# Mutating a minibinder against a Seohaeicola DUF6455 protein

The target is a DUF6455 domain-containing protein from Seohaeicola, and the sequence shown may be a single domain of it. Its site is a helical surface that mixes nonpolar, polar and charged side chains.

Target sequence: MGLFRKIAESNDLVTGMTSRLGIDMAERMMRNPERETSLVRSMAMACMGCNGHLSCALLQADSDHLDAAPDFCRNRETLAALQAA

Starting design, a helical minibinder of 94 residues: SSEEAEEAVEKYLDTLRESLDPNSELGRKIIKDAERAARKMLEKVREAEETGDEEKAGREFFESLSPDELIAFFALMQDLALEFAKKEVEAEEQ

In silico complex, binder last:
Amino acid sequence: MGLFRKIAESNDLVTGMTSRLGIDMAERMMRNPERETSLVRSMAMACMGCNGHLSCALLQADSDHLDAAPDFCRNRETLAALQAA
Amino acid sequence: SSEEAEEAVEKYLDTLRESLDPNSELGRKIIKDAERAARKMLEKVREAEETGDEEKAGREFFESLSPDELIAFFALMQDLALEFAKKEVEAEEQ
């Protein structure tokens, strides 16, 4: 399952985290689809290398809102910048 | 295995088809984009099995997607990480 599972998890965890942080990715995609898909692609690729998938999934299952991405998240700084925008 | 990934993809495509209006031009486009992205993914899964280099295959997959394919692929893969996490917790409790 290795690569397939990592791809699927990365996709889902990035989307779920942006939602919980209050980032409206659907609205951003409508305004500038080329820039926003490039950003999401980069975040998904960073998440593929993360060892915290289980912890991230459990955190997301436990909460539908987060103030900040967890410390282990490789997209922590990118997500914080999106929240401030 | 690549065979397991192929079966999973077909199930996810069926789920996506059921959630979209078959008479909608947008719905049909999303399905076609998801199908193209899924085929690219399955090719890279097979390459990773043959070469052993998952990092390269994963990078090539994401880089190969058009913006529309990426969007459709995210819709295809929705909620899978939570299912995997729940199954791992249940397995450990056994």
């Amino acid at each position: 399952m290795g690569l397939f599972r990592k791809i699927a998890e990365s996709n889902d965890l990035v989307t779920g985290m942006t939602s919980r942080l209050g980032i409206d990715m659907a609205e951003r995609m409508m305004r500038n689809p080329e820039r926003e898909t490039s950003l999401v692609r980069s975040m998904a690729m960073a998440c593929m290398g993360c060892n915290g998938h289980l912890s991230c999934a459990l955190l997301q299952a436990d909460s539908d809102h987060l103030d900040a991405a967890p410390d282990f998240c490789r997209n922590r700084e990118t997500l914080a910048a999106l929240q401030a925008a | 295995s690549s065979e397991e990934a192929e079966e999973a993809v077909e199930k996810y495509l069926d789920t996506l088809r059921e959630s979209l209006d078959p008479n909608s031009e947008l719905g049909r486009k999303i399905i076609k984009d998801a199908e193209r992205a899924a085929r690219k993914m399955l090719e890279k899964v097979r390459e990773a099995e043959e070469t052993g280099d998952e990092e390269k295959a994963g990078r090539e997959f994401f880089e190969s997607l058009s913006p529309d394919e990426l969007i459709a692929f995210f819709a295809l893969m929705q909620d899978l990480a939570l299912e995997f996490a729940k199954k791992e917790v249940e397995a450990e409790e056994q």

All structures and outcomes here are computed rather than measured, with each effect judged by comparing predicted interfaces. Each design is made from, and ranked against, the best one so far, called the parent. Mutations are always in the binder.

## 1. A8F/A57L

Problem: What comes of enlarging two alanines with A8F/A57L?

Solution: The design ranks about the same, and the parent stays. Binder position 8 lies against target Phe4 as either alanine or phenylalanine, and position 57 still only grazes target Leu3. The added bulk finds no new partner.

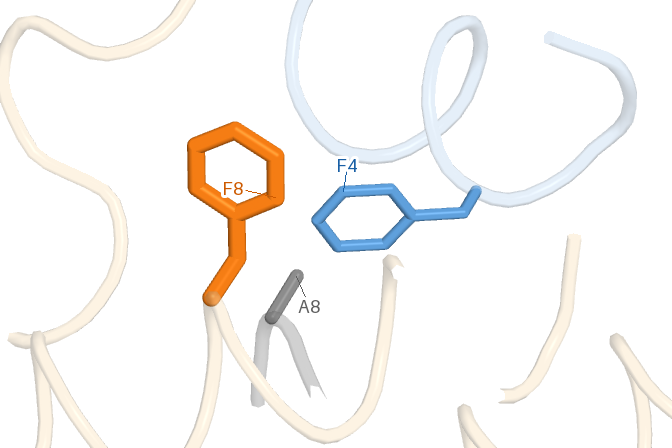
A8F beside target Phe4, with the old side chain gray, the new one orange and the target blue. The close-ups each come from a single predicted structure, whose polar contacts are dashed; some don't hold up in repeat predictions, and the text doesn't count them.

## 2. R59L/F61W/F74H

Problem: How does R59L/F61W/F74H fare in helices 3 and 4?

Solution: It ranks far worse and is dropped. In the parent, Arg59 meets target Met45, Phe61 meets target Ile7, and Phe74 meets target Asn11 and Val40. The variant cannot be placed reliably, so its contacts cannot show which mutation does the harm.

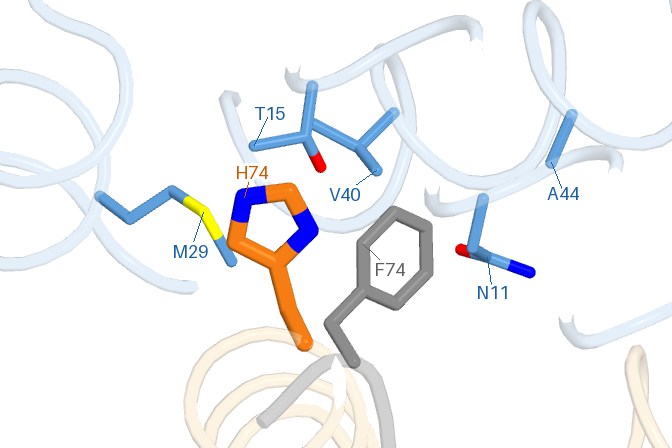
F74H among target Asn11, Thr15, Met29, Val40 and Ala44.

## 3. Q78N

Problem: Does shortening an amide side chain with Q78N matter?

Solution: The design ranks better and becomes the parent. Binder Gln78, in helix 4, hardly reaches target Asp12, whereas Asn78 nestles against target Asn11 and Thr15 and hydrogen-bonds to both. The shorter side chain seems to hold its amide at a suitable distance for these polar partners. Binder Leu70 also gains contact with target Val40.

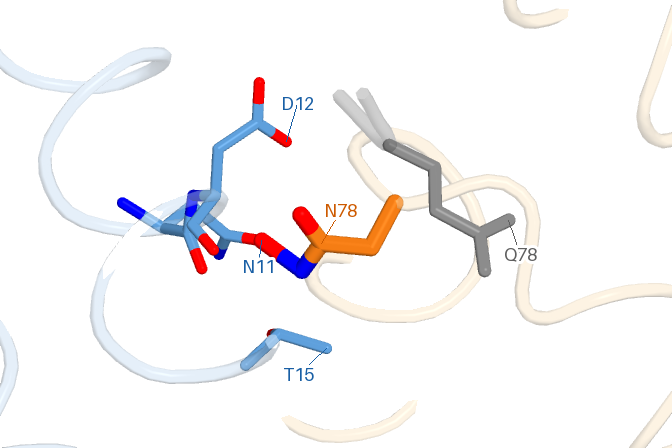
Q78N beside target Asn11, Asp12 and Thr15.

## 4. E54F/P67D/K87Y

Problem: What happens when E54F/P67D/K87Y redistributes charge?

Solution: The result ranks worse and is not kept. Binder Phe54 still touches target Gly2 but loses the glutamate's salt bridge to target Lys6 and hydrogen bond to the backbone of target Leu3. Binder Asp67 gains a salt bridge to target Arg41, while position 87 trades target Ala26 and Glu27 for Met30. The losses may outweigh the gains, though no mutation is isolated.

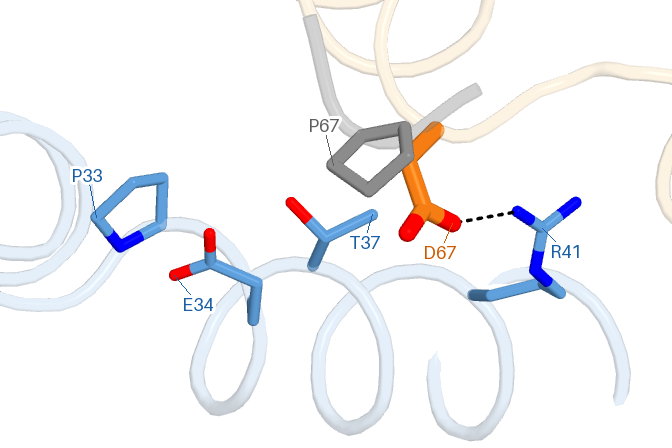
P67D near target Pro33, Glu34, Thr37 and Arg41.

## 5. E63N/A91L

Problem: What does E63N/A91L do in helices 3 and 5?

Solution: It ranks better, and both mutations carry forward. Their own contacts do not explain why: binder position 63 rests on target Met45 as before, and position 91 still lacks a steady partner. Elsewhere, binder Phe84 gains a nonpolar contact with target Ala26, which may contribute.

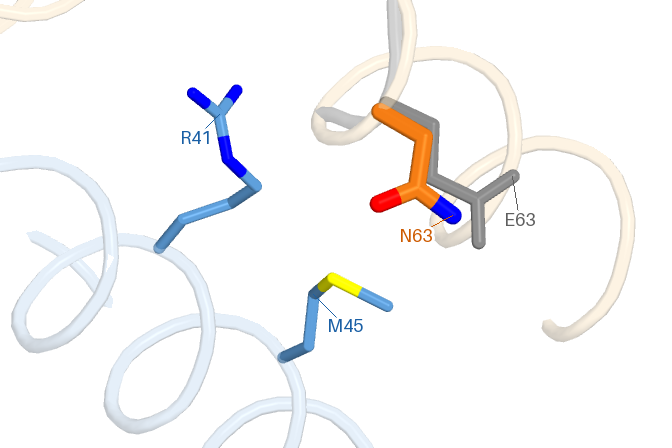
E63N beside target Arg41 and Met45.

## 6. L26F

Problem: How does an aromatic ring in helix 2, L26F, affect the ranking?

Solution: The ranking hardly moves, so the parent remains. Binder Leu26 has no consistent contact, while Phe26 reaches target Met30, and binder Lys87 gains a salt bridge to target Glu27. New contacts alone do not guarantee a better design.

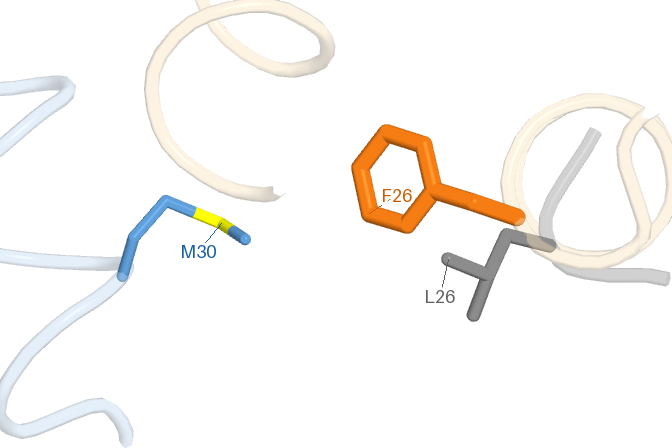
L26F next to target Met30.

## 7. N63E/E88L

Problem: What if N63E/E88L restores one glutamate and removes another?

Solution: This design ranks level with the parent, which stays. Binder position 63 keeps its contact with target Met45, and position 88 only brushes target Met30 either way. This suggests that binder Asn63 is not essential.

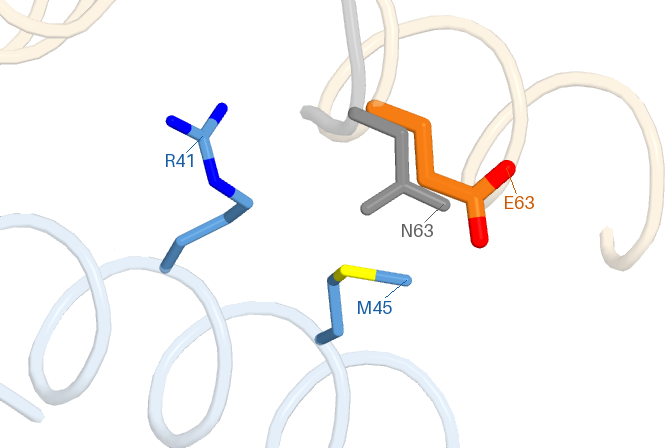
N63E beside target Arg41 and Met45.

## 8. I71Y

Problem: How does helix 4 respond to I71Y?

Solution: The design ranks far worse and is discarded. Binder Ile71 sits against target Met29 and Thr37, but Tyr71 keeps only the methionine contact. A compact, branched side chain probably fits here more closely than a long ring with a polar tip.

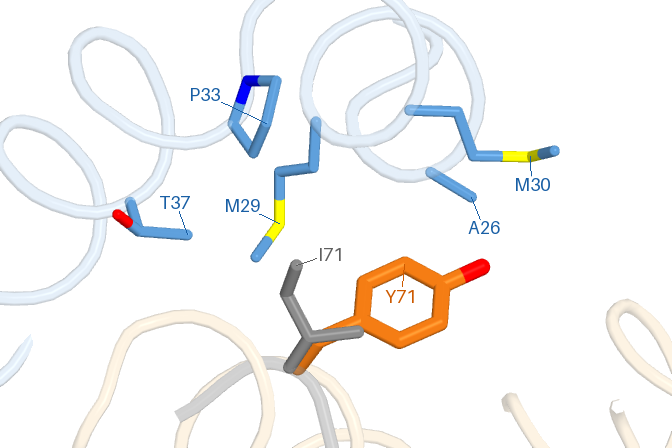
I71Y among target Ala26, Met29, Met30, Pro33 and Thr37.

## 9. L65F

Problem: What is the effect of L65F, in the loop between helices 3 and 4?

Solution: It ranks worse, so leucine stays. The backbone hydrogen bond to target Arg41 survives, and binder Pro67 adds a contact with target Glu34. The contacts leave the decline unexplained, although the ring might crowd the binder's own loop.

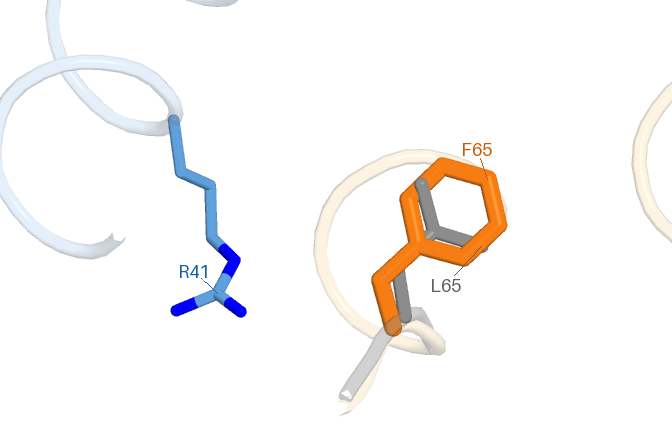
L65F next to target Arg41.

## 10. S19Q/E54T/K87I

Problem: Where does S19Q/E54T/K87I rank?

Solution: It ranks about even with the parent and is not adopted. Binder Thr54 still touches target Leu3 but loses the hydrogen bond to its backbone and the contact with target Gly2. Binder Ile87 reaches target Ala26, Glu27 and Met30, where this parent's lysine has no steady contact. Gain and loss may cancel, while binder position 19 remains unengaged.

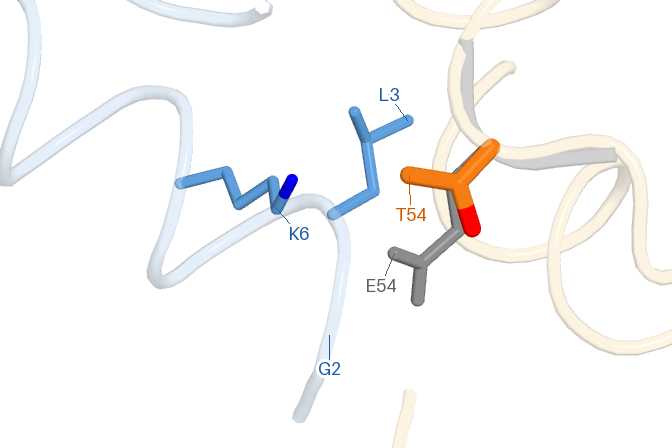
E54T near target Gly2, Leu3 and Lys6.

## 11. M41A/F73Y/F74N

Problem: What follows when M41A/F73Y/F74N replaces three large nonpolar residues?

Solution: The variant ranks far worse, leaving the parent in place. Binder Ala41 loses the methionine's contacts with target Phe4 and Ile7, and binder Tyr73 no longer meets target Asn11. Binder Asn74 hydrogen-bonds to that asparagine but gives up target Val40. The new bond seems a poor exchange for so much packing.

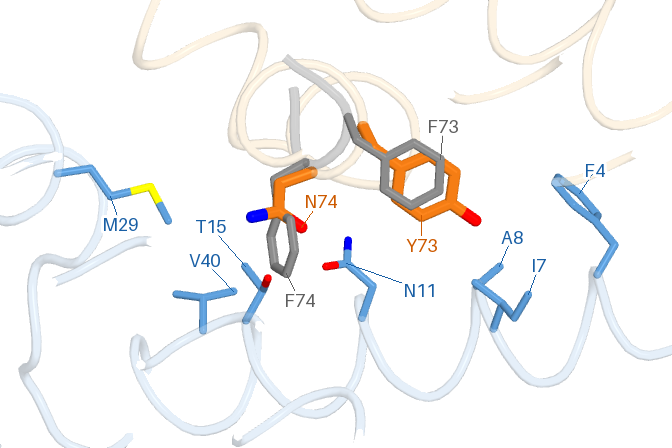
F74N and F73Y near target Phe4, Ile7, Asn11 and Val40.

## 12. F61Y/K87R

Problem: How do the conservative mutations F61Y/K87R fare?

Solution: Together they rank worse, and neither is kept. Binder Arg87 gains a salt bridge to target Asp24 and touches target Glu27 and Met30. Binder Tyr61 stays on target Ile7, while binder Phe74 shifts from target Asn11 to Thr15. A hydroxyl in nonpolar surroundings may be costly, but the contacts do not settle the cause.

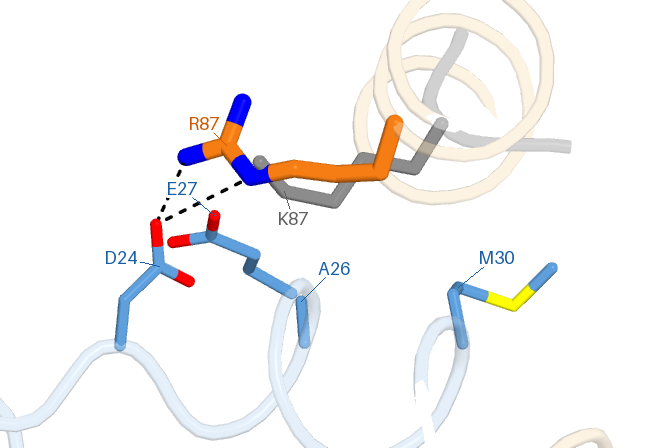
K87R among target Asp24, Ala26, Glu27 and Met30.

## 13. R59V/L65E/E88L

Problem: What comes of R59V/L65E/E88L?

Solution: It ranks far worse and is set aside. Binder Glu65 loses the backbone hydrogen bond to target Arg41 and forms no salt bridge, despite the opposite charges. Binder positions 59 and 88 keep their contacts, but binder Phe61, Asn63 and Pro67 come away from target Ile7, Met45 and Thr37, respectively. A charge replacing leucine may unsettle the loop and its neighbours.

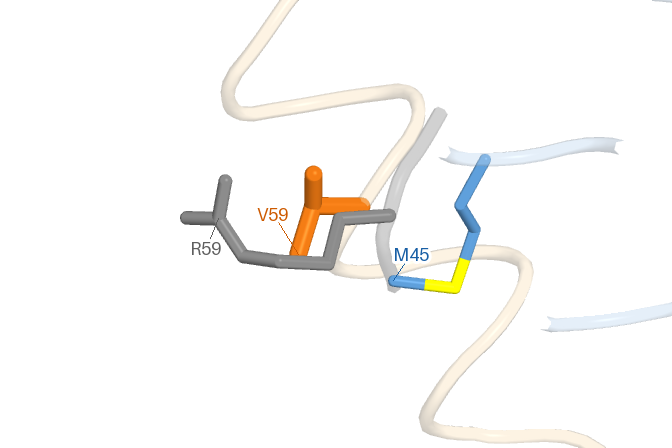
R59V next to target Met45.

## 14. L70Y/L91W

Problem: What if two leucines become aromatic, as in L70Y/L91W?

Solution: The pair ranks far worse, and the parent stands. Binder Tyr70 keeps target Thr37 and Arg41, adding contact with target Val40 and a hydrogen bond to target Asn11. Binder Trp91 merely skims target Met30. These contacts do not account for the drop, though crowding at position 70 is possible.

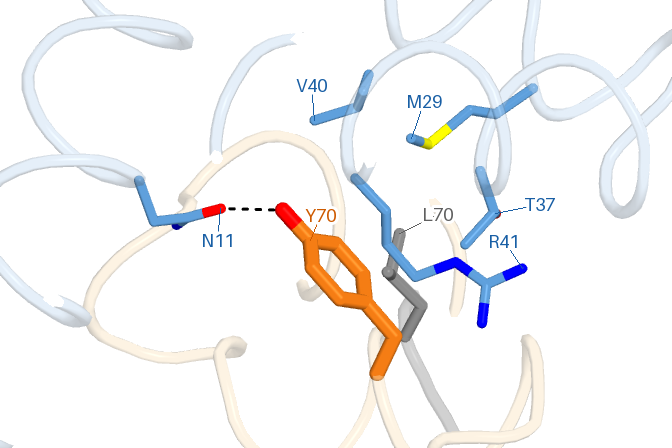
L70Y among target Asn11, Met29, Thr37, Val40 and Arg41.

## 15. E4F/A57Y/K87I

Problem: How does E4F/A57Y/K87I compare with the parent?

Solution: It ranks better and takes over as parent. Binder Glu4 only grazes target Met1, whereas the new phenylalanine lies against target Phe4. Binder Ile87 again covers target Ala26, Glu27 and Met30, this time with binder Glu54 intact, and position 57 still scarcely reaches target Leu3. Added nonpolar packing at both patches plausibly helps, but the credit cannot be divided.

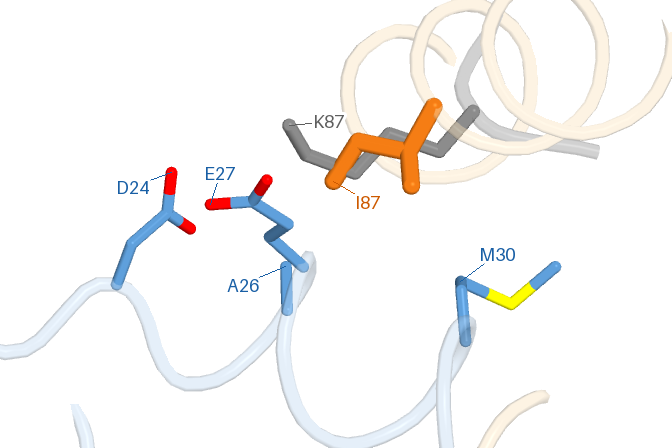
K87I among target Asp24, Ala26, Glu27 and Met30.

## 16. I71F

Problem: What does I71F, a ring without tyrosine's hydroxyl, do?

Solution: The design ranks worse, so isoleucine remains. Binder Phe71 keeps target Met29 and Met30 but loses target Thr37. Tyrosine loses the same contact in design 8, suggesting that the ring's shape is itself part of the trouble.

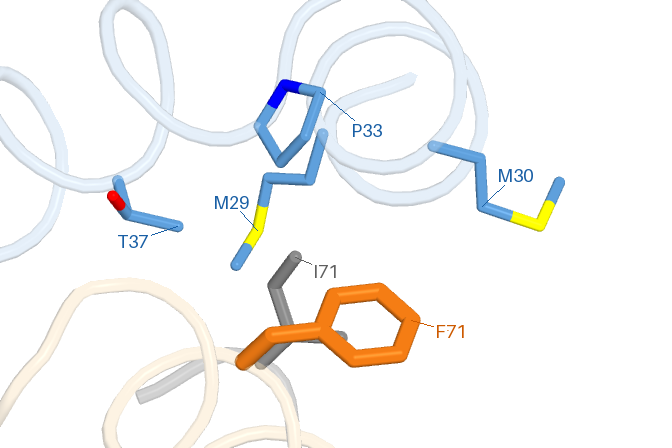
I71F near target Met29, Met30, Pro33 and Thr37.

## 17. M41R/F62S

Problem: What happens with M41R/F62S in helices 2 and 3?

Solution: This design ranks far worse and is rejected. In the parent, Met41 covers target Phe4 and Ile7, and Phe62 lies among target Ile7, Ala44, Met45 and Met48. No reliable placement emerges for the variant, probably because a charged residue and a small polar one cannot replace that hydrophobic packing.

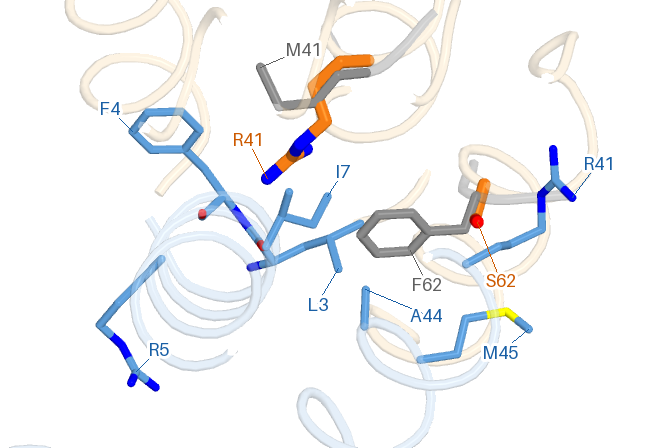
F62S and M41R, laid onto the parent's pose, near target Phe4, Ile7, Arg41, Ala44 and Met45.

## What this target wants from a binder

Design 15 is the best overall. It carries E4F/A57Y/E63N/Q78N/K87I/A91L, ranks far better than the start and has a confidently predicted interface.

Final sequence: SSEFAEEAVEKYLDTLRESLDPNSELGRKIIKDAERAARKMLEKVREAEETGDEEKYGREFFNSLSPDELIAFFALMNDLALEFAKIEVELEEQ

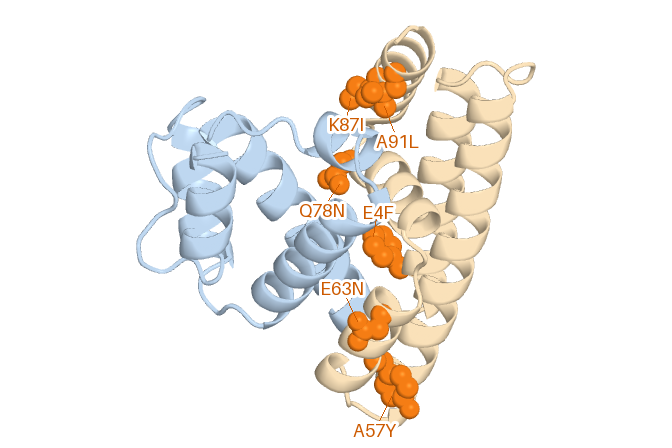
The final complex, with the target pale blue, the binder pale orange and side chains that differ from the start as orange spheres.

The predictions favor a largely nonpolar binder face. Binder Met41 and phenylalanines 61, 62, 73 and 74 together cover target Phe4, Ile7, Asn11, Val40 and the patch around Met45. These positions change only in combinations, so their individual importance is uncertain. At the edges, the favored design puts a phenylalanine at binder position 4 against target Phe4, and binder Ile87 and Leu91 against target Met30.

Among polar contacts, the clearest preference is for binder Asn78 beside target Asn11 and Thr15. The predictions also appear to favor keeping binder Glu54 near target Leu3 and Lys6, and binder Leu65 with its backbone bonded to target Arg41.

They favor aliphatic side chains over rings at binder positions 65 and 71, and possibly 70. They also argue against making the nonpolar face smaller or more polar, even when the design gains a hydrogen bond or salt bridge in return.